Substitutions in a minibinder against an Aspergillus methyltransferase domain-containing protein

The target was a methyltransferase domain-containing protein from Aspergillus, possibly a single domain of it. Its site combined helices, strands and loops, and the binder was a largely helical chain of 86 residues. Nobody measured binding here: every structure and outcome came from computational prediction.

Target sequence: MRFLSCHLARLPFYPQVLARLRASPAHGFLDAGCCVGQELRHLVHSASIPASQLYGFDLEPGFFDLGYKLFRDDAQTFPATFVGGDFGVEDEGEWARGEIMSTVKGKVDVVWAGSLLHFWDYEGQVRGVMRLIDLTRGEVGTIVCGRQMGSTVAGVYELKGLMDQTMHYRHDVASLLGLWREVEGRTGMKWEVRAELEVGETTAKMRNMSFVDDNARVVWWCATRVL

Starting binder, the first lead: SKRAFNYSWPSVLFNADSDSDDDDDVDLEELKKMSKEELEELLAEVGEEGSEVNILKVLLGYLAKSNDGDPRVSEALDKAVDELTR

The two are predicted to dock like this:
């Protein structure tokens, strides 16, 4: 029964995600910014991924209990790992010692960043990607993927009408690939990255929002570690 | 990110697919009066109905309660619900 939109399963790289998760029970999945955990439930329901391989973090930890109410499960029938924390905390020491790192680091091989990174400027998104990578097991074949607000014209935009004077970065394909080349330069890792702007309006609610202009497009991306 | 609720508010809105209201709307003024426990019970009810818009209203109301020490919260909730129901 669907009552919240799930996006991961509709993306072209979903079979790759499933294949990675199924290769070993040690391959965990992280929903970064998981809200009530609807994407995690969808993985169990649609693809039989064991909930014990699933991780989620969100800034609002109250959402985890709301998820149990909404999906009519509990920690025993849905034993995913949920942790509250601020993914955007500025201080790197505070990040390194925080609950997200202490709970998730080294546990996951696939990271899904749905509707998360687009709230920061370009440098904040680079730092965010670096944090997502640092949470993984660090193996070749690791997947970091996402879906976010982008643009046909990459650049800085305002979240007009919702968050006063808040500026954020909207990627096109070229700028997103450029972000990953920056990550490679900082880490020495190599990643194969696939990204596309979705054609036309792909989310009816998004097209109606005050901060959406003619250039706005959802962009999805999937980065696979190859070295 | 300076404030806890800044990116959580937009994340709720950006995940939405539905753009129309075909059920009885959850009343915004009643949401503002509800406790977190009441919002949890309401979520279970609106979840049975399957209305994404009403589920998201309840989640936004819950975020507002988590941030009720900020004097701007009531206006932020109004704006978020307005965007959700456009």
């Amino acid at each position: 029964m669907r009552f919240l939109s799930c996006h991961l399963a509709r993306l072209p790289f979903y079979p790759q995600v499933l294949a990675r998760l199924r290769a070993s029970p040690a391959h965990g999945f992280l929903d970064a910014g998981c809200c009530v955990g609807q994407e995690l439930r969808h993985l169990v329901h649609s693809a039989s991924i064991p909930a014990s391989q699933l991780y989620g973090f969100d800034l609002e930890p109250g959402f985890f209990d709301l998820g149990y109410k909404l999906f009519r499960d509990d920690a025993q029938t849905f034993p995913a790992t949920f942790v509250g924390g601020d993914f955007g905390v500025e201080d790197e020491g505070e990040w390194a010692r925080g609950e997200i790192m202490s709970t998730v680091k080294g546990k996951v091989d696939v990271v899904w960043a749905g509707s998360l990174l687009h709230f920061w400027d370009y440098e904040g998104q680079v730092r965010g990607v670096m944090r997502l990578i640092d949470l993984t097991r660090g193996e070749v074949g690791t997947i970091v993927c996402g879906r976010q607000m982008g643009s046909t014209v990459a650049g800085v935009y305002e979240l007009k009408g919702l968050m006063d004077q808040t500026m954020h970065y909207r990627h096109d394909v070229a700028s997103l690939l450029g972000l990953w080349r920056e990550v490679e330069g900082r880490t020495g890792m190599k990643w194969e990255v696939r990204a596309e702007l979705e054609v036309g309006e792909t989310t009816a609610k998004m097209r109606n929002m005050s901060f959406v202009d003619d250039n706005a497009r959802v962009v999805w991306w999937c980065a696979t570690r190859v070295l | 990110s300076k404030r806890a609720f800044n990116y959580s508010w937009p994340s709720v809105l950006f995940n939405a697919d539905s753009d129309s209201d075909d059920d009885d709307d959850v009343d915004l003024e009643e949401l503002k009066k509800m406790s977190k426990e009441e919002l949890e019970e309401l979520l279970a009810e609106v979840g049975e109905e399957g209305s994404e818009v009403n589920i998201l209203k309840v989640l936004l109301g819950y975020l507002a309660k988590s941030n009720d020490g900020d004097p701007r919260v009531s206006e932020a909730l109004d704006k978020a619900v307005d965007e959700l129901t456009r």

Below, target residues are labelled as such, and all others belong to the binder.

Round 1. Leu56Tyr replaced a helix 4 leucine that rested against target Leu4. Binding was modelled for this substitution, which neither helped nor hurt appreciably, so the current lead stayed. Tyrosine met the same leucine, suggesting that either side chain could supply this nonpolar contact.

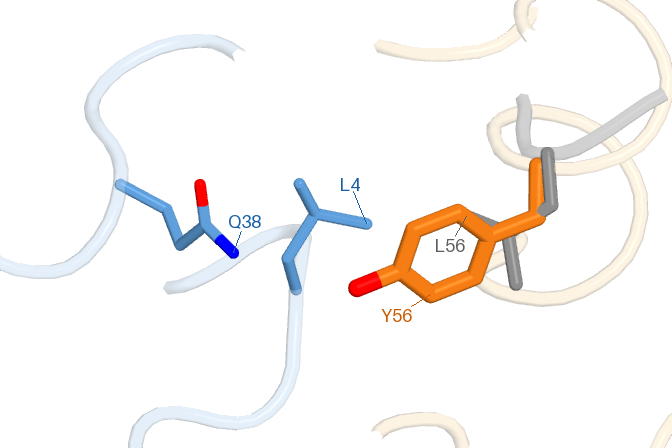
Leu56Tyr beside target Leu4 and Gln38, with the old side chain gray, the new one orange and target residues blue. Each close-up shows one of several predicted models, with close polar atoms joined by dashes; some don't hold up in repeat predictions, and the text doesn't count them.

Round 2. Ser11Asp changed a helix 1 serine that hydrogen-bonded to the backbone of target Ser115. In this variant, the predicted interaction was weakened. Aspartate still hydrogen-bonded to that serine, but the binder shifted and Phe14 left target His118. A larger, charged group probably fitted poorly here.

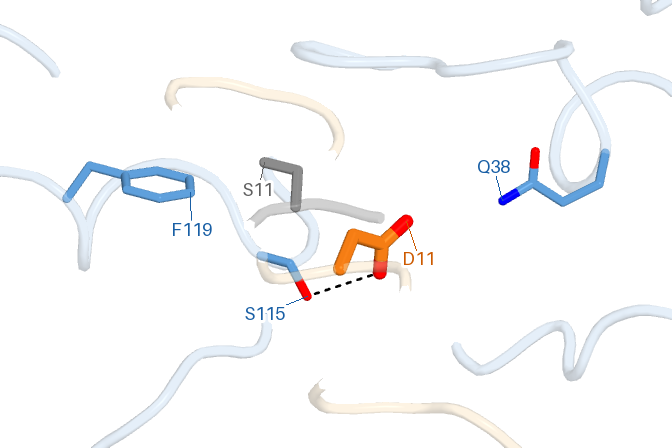
Ser11Asp with target Gln38, Ser115 and Phe119.

Round 3. The substitutions were Asp17Glu/Leu43Phe/Leu63Val/Glu83Ser. On the target, Asp17 had engaged Ser5 and Arg10, Leu43 had touched Leu66 and Leu70, Leu63 had met Glu60 and Phe63, and Glu83 had hydrogen-bonded to Ser210. This sequence was predicted to bind much more loosely. The pose moved, Glu17 found no steady partner and Ser83 lost the hydrogen bonds, while Phe43 kept its contacts and Val63 retained only target Phe63. No single cause could be isolated.

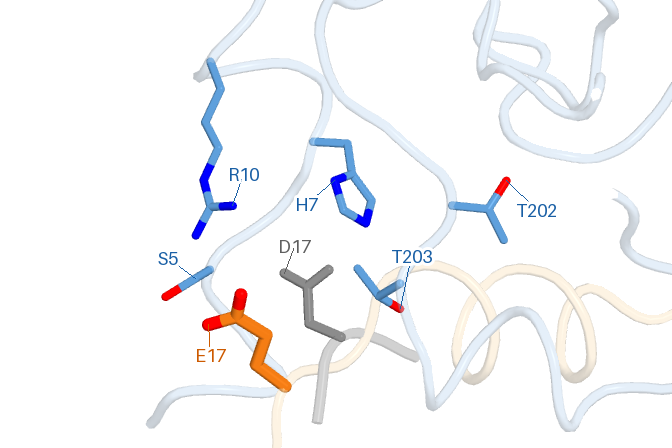
Asp17Glu with target Ser5, His7 and Arg10.

Round 4. Asp17Phe/Glu40Gln/Tyr62Lys/Lys79Asp altered Asp17's salt bridge to target Arg10, the packing of Glu40 and Tyr62 around target Leu66, and Lys79's salt bridge to target Asp164. Introducing them brought a steep decline in predicted binding. No reliable pose emerged; removing charge pairs and an aromatic contact together may have been too costly.

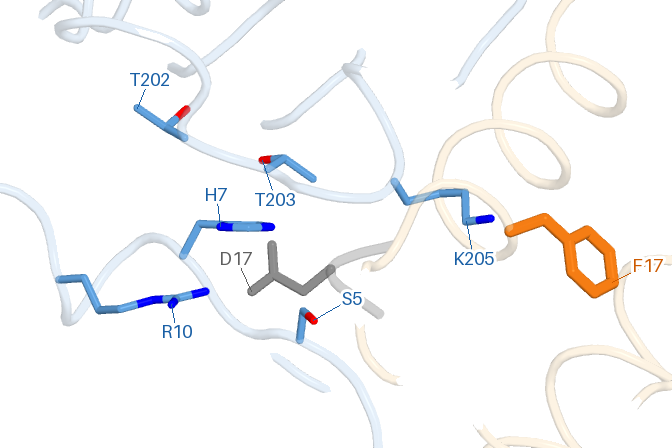
Asp17Phe, overlaid on the earlier pose, near target Ser5, His7 and Arg10.

Round 5. Leu13Glu replaced a helix 1 leucine lying against target Leu162. The substitution badly hurt computed binding. Glutamate only grazed target Met149, the binder moved, and Asn15 lost its hydrogen bonds to target His7 and Ser115. A charge was probably unwelcome in these nonpolar surroundings.

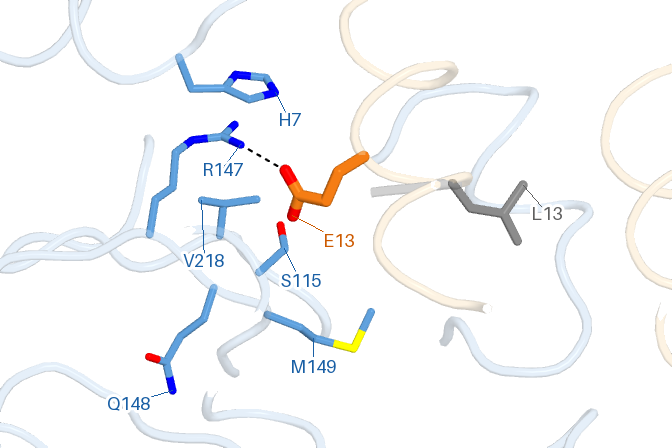
Leu13Glu near target Gln148, Met149 and Val218, with the old binder laid onto the new pose.

Round 6. Ser11Thr/Asp17Val/Ala44Trp/Leu59Phe changed the polar partners of target Ser115 and Arg10, an alanine grazing target Lys69, and a leucine against target Val36 and Phe63. The modelled interaction was greatly weakened. The binder could not be placed with confidence, and crowding or the lost Asp17 charge were both possible explanations.

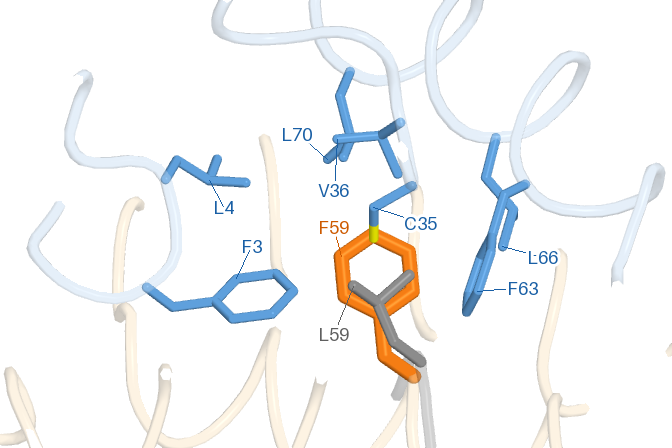
Leu59Phe among target Val36, Phe63 and Leu66.

Round 7. The next set was Arg3Leu/Leu13Glu/Glu48Asp/Glu52His. On the target, Arg3 had brushed Leu59, Leu13 had touched Leu162, Glu48 had paired with Arg72, and Glu52 had engaged Leu4 and Ser5. The sequence was expected to bind far more loosely, and its pose was uncertain. Leu13Glu had been damaging alone, so little could be learned about the others.

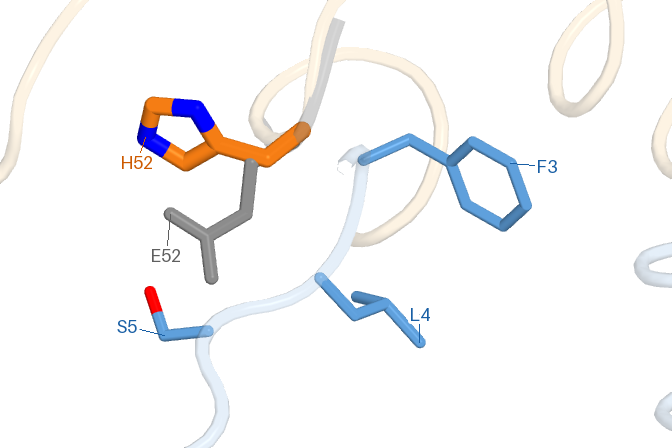
Glu52His, overlaid on the earlier pose, beside target Phe3, Leu4 and Ser5.

Round 8. Pro10Arg/Glu48Tyr/Leu59Phe/Leu63Ile replaced a proline against target Phe119, Leu162 and Met163, the partner of target Arg72, and the leucines on target Phe63. The result was a sharp fall in predicted binding, with no dependable pose. Arginine among nonpolar residues was one suspect, but it was never tested alone.

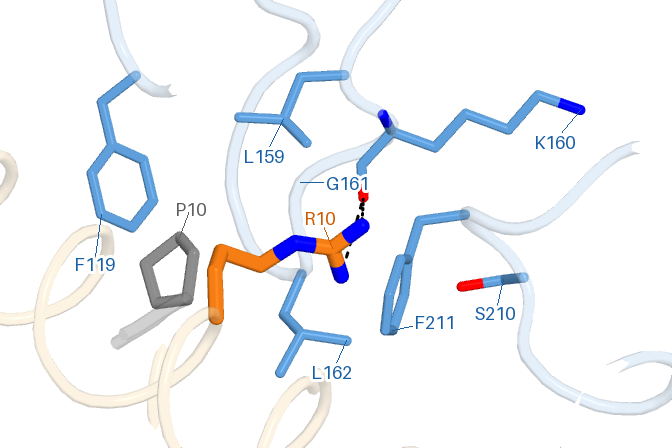
Pro10Arg near target Phe119, Leu162 and Phe211.

Round 9. Glu83Arg reversed the charge of a helix 5 residue hydrogen-bonded to target Ser210. This hurt computed binding. Arginine lay against target Asn208 instead, and Arg86 lost its contacts there. Arginine probably could not stand in for glutamate as a hydrogen-bond acceptor.

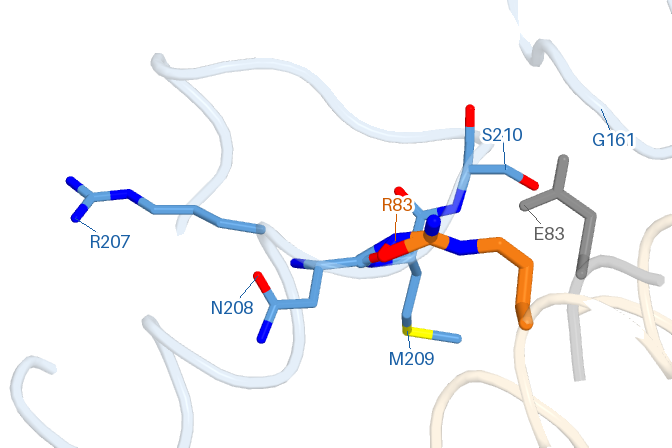
Glu83Arg with target Asn208, Met209 and Ser210.

Round 10. Leu59Gln changed the helix 4 leucine that packed against target Val36 and Phe63. The predicted interaction was severely weakened, and no trustworthy pose remained. Glutamine is similar in size, so the likely problem was a polar amide in a hydrophobic patch.

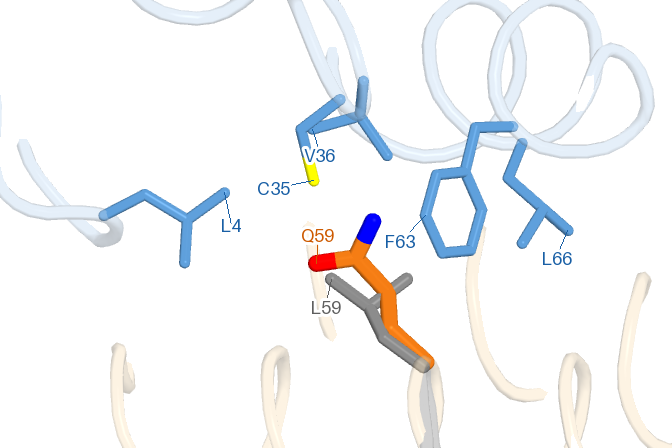
Leu59Gln, overlaid on the earlier pose, among target Val36, Phe63 and Leu66.

Round 11. Leu84Glu replaced a helix 5 residue whose backbone hydrogen-bonded to target Lys205. This sequence was predicted to bind much more loosely. The pose shifted and Glu84 made no lasting contact. Since a backbone bond needs no particular side chain, the contacts did not explain the loss.

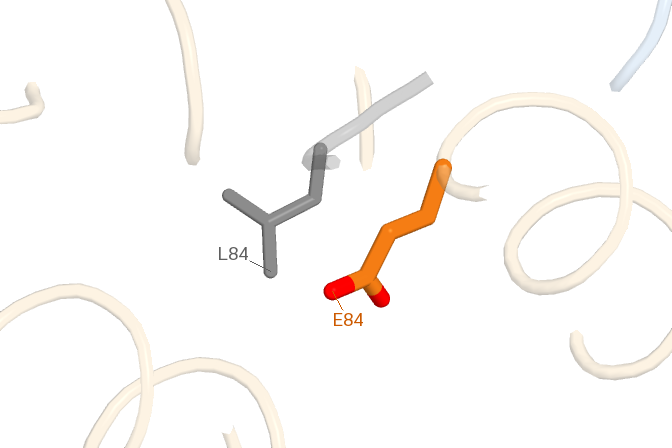
Leu84Glu, with the old binder laid onto the new pose and no target residue close enough to draw.

Round 12. The substitutions were Tyr7Leu/Ala16Arg/Glu83Gln/Thr85Ile. Tyr7 had packed against target Leu59, Phe119 and Trp120, Glu83 had bonded to target Ser210, and Ala16 and Thr85 had grazed target Lys205. Together they produced a large decline in modelled binding. Without a credible pose, the cause stayed unresolved.

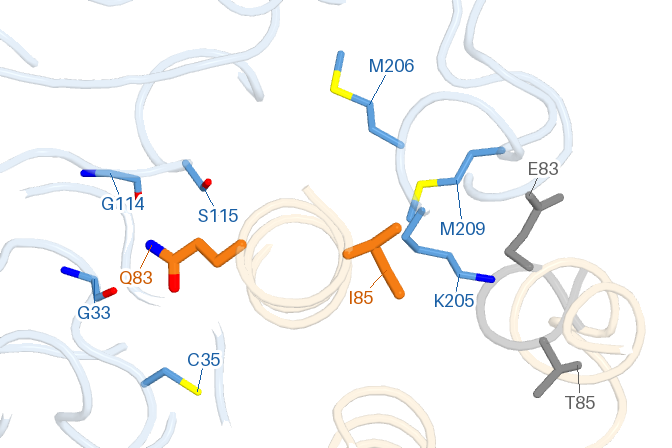
Glu83Gln/Thr85Ile, overlaid on the earlier pose, near target Lys205, Met206 and Met209.

Round 13. Pro10Trp replaced the helix 1 proline on target Phe119, Leu162 and Met163. The substitution helped predicted binding, and the variant became the current lead. Tryptophan reached target His118, Phe119, Met149, Leu159 and Phe211, although Leu13 left target Leu162. The broad indole ring probably filled a largely hydrophobic space that proline could not.

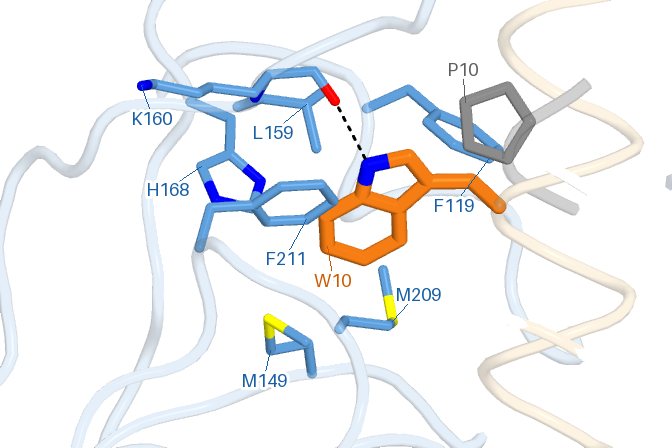
Pro10Trp among target Phe119, Met149, Leu159 and Phe211.

Round 14. Glu40Arg/Glu41Arg/Leu43Arg/Glu52Thr was made on the Trp10 lead. There, Glu40 and Glu41 had met target Lys69, Leu43 had touched target Leu66 and Leu70, and Glu52 had bonded to target Ser5. The computed interaction was greatly weakened, leaving the pose undetermined. Arginines facing a lysine and a leucine patch may have contributed, as may the shorter residue at 52.

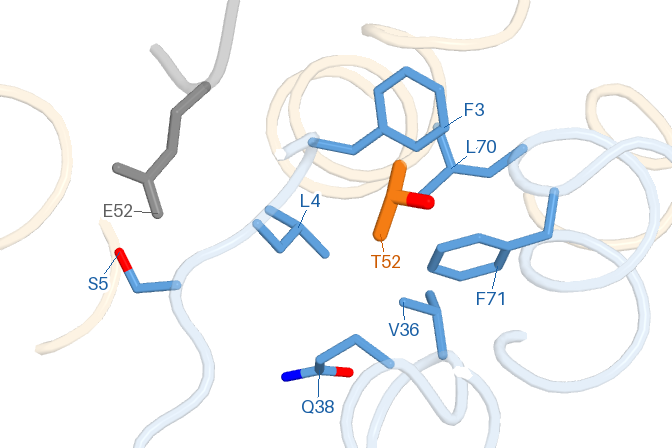
Glu52Thr, overlaid on the earlier pose, beside target Phe3, Leu4 and Ser5.

Round 15. In Tyr7Leu/Gly47Trp/Glu48Tyr/Val73Trp, the outgoing residues had respectively touched target Phe119, grazed target Leu70, paired with target Arg72 and brushed target Met163. The sequence was expected to bind far more loosely. Leu7 met target Phe119 and Trp120, and Trp47 packed against target Leu4, Val36, Leu70 and Phe71. However, Tyr48 traded the salt bridge for a bond to the target Leu70 backbone, Trp73 found no steady partner, and Glu52 lost its bonds to target Ser5. The added packing apparently could not offset the losses.

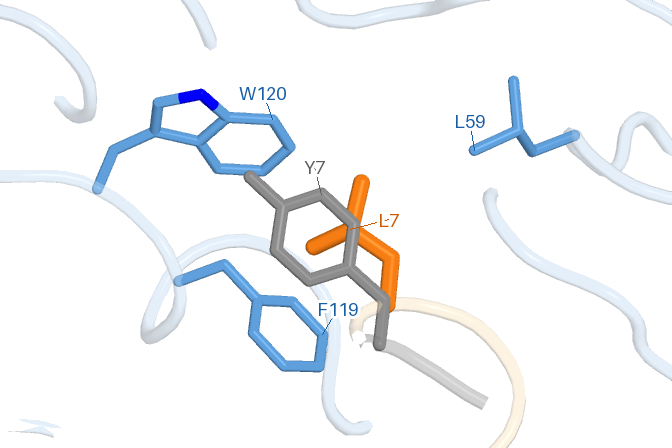
Tyr7Leu with target Leu59, Phe119 and Trp120.

Round 16. Leu59Lys again changed the leucine against target Val36 and Phe63. Introducing it gave a steep drop in predicted binding and no convincing pose. As with glutamine, this patch seemed to reject a polar end group.

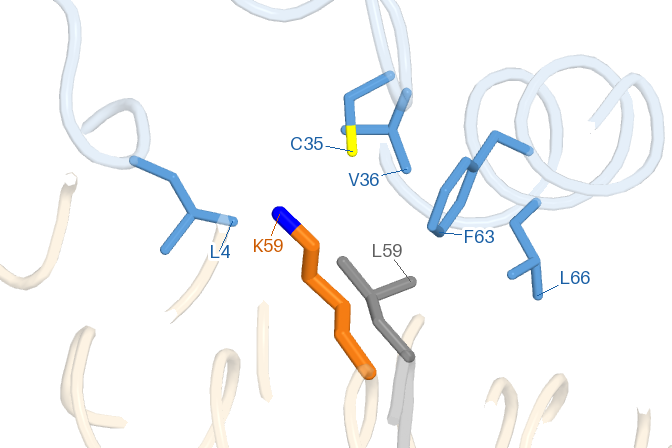
Leu59Lys among target Val36, Phe63 and Leu66.

Round 17. The substitutions were Tyr7Met/Leu13Met/Asp17Glu/Ser66Lys. On the target, Tyr7 had touched Phe119, Leu13 had grazed Met209, Asp17 had engaged Ser5 and Arg10, and Ser66 had barely reached Glu60. The set helped modelled binding and became the current lead. Met7 packed against target Leu59, Phe119 and Trp120, and Met13 against target Met209. Glu17 kept the salt bridge to target Arg10, unlike in round 3, and Lys66 formed one with target Glu60. Flexible nonpolar chains and the new charge pair plausibly contributed, but none was tested separately.

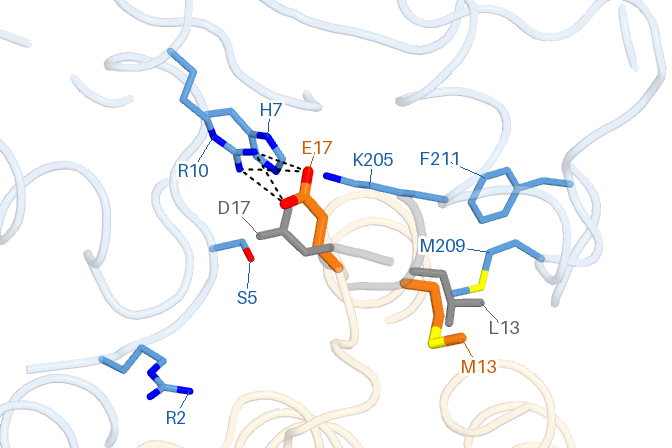
Asp17Glu/Leu13Met with target Ser5, His7, Arg10 and Met209.

The best design overall was Tyr7Met/Pro10Trp/Leu13Met/Asp17Glu/Ser66Lys. It was predicted to bind far better than the start, with a confidently modelled interface.

Final sequence: SKRAFNMSWWSVMFNAESDSDDDDDVDLEELKKMSKEELEELLAEVGEEGSEVNILKVLLGYLAKKNDGDPRVSEALDKAVDELTR

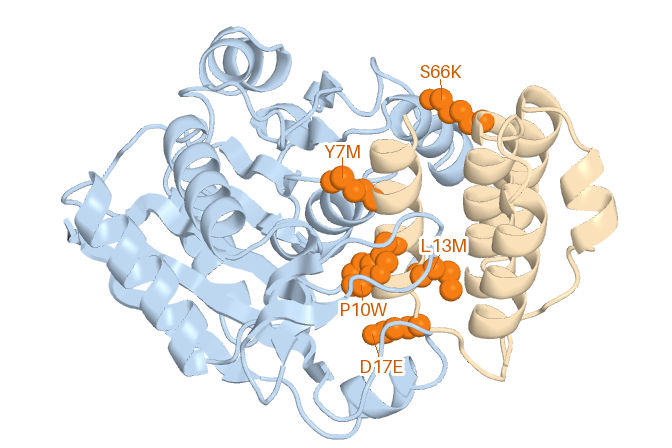
The final complex, with the target pale blue, the binder pale orange and side chains that differ from the start as orange spheres.

The predictions favored hydrophobic contacts from binder helices 1 and 4. Single substitutions supported a large aromatic at 10, toward target Phe119, Met149 and Phe211, a nonpolar residue at 13, and leucine at 59, against target Val36. Position 56 accepted leucine or tyrosine. Met7, Phe14 and Leu43 added packing in the final model, though their individual worth was untested.

Among polar residues, the predictions preferred serine to aspartate at 11 and glutamate to arginine at 83, beside target Ser210. The final model also used Glu52 to hydrogen-bond to target Ser5, acids at 17, 41 and 48 to meet target Arg10, Lys69 and Arg72, and Lys66 to meet target Glu60. The computed results argued most clearly against glutamate at 13 or 84 and glutamine or lysine at 59.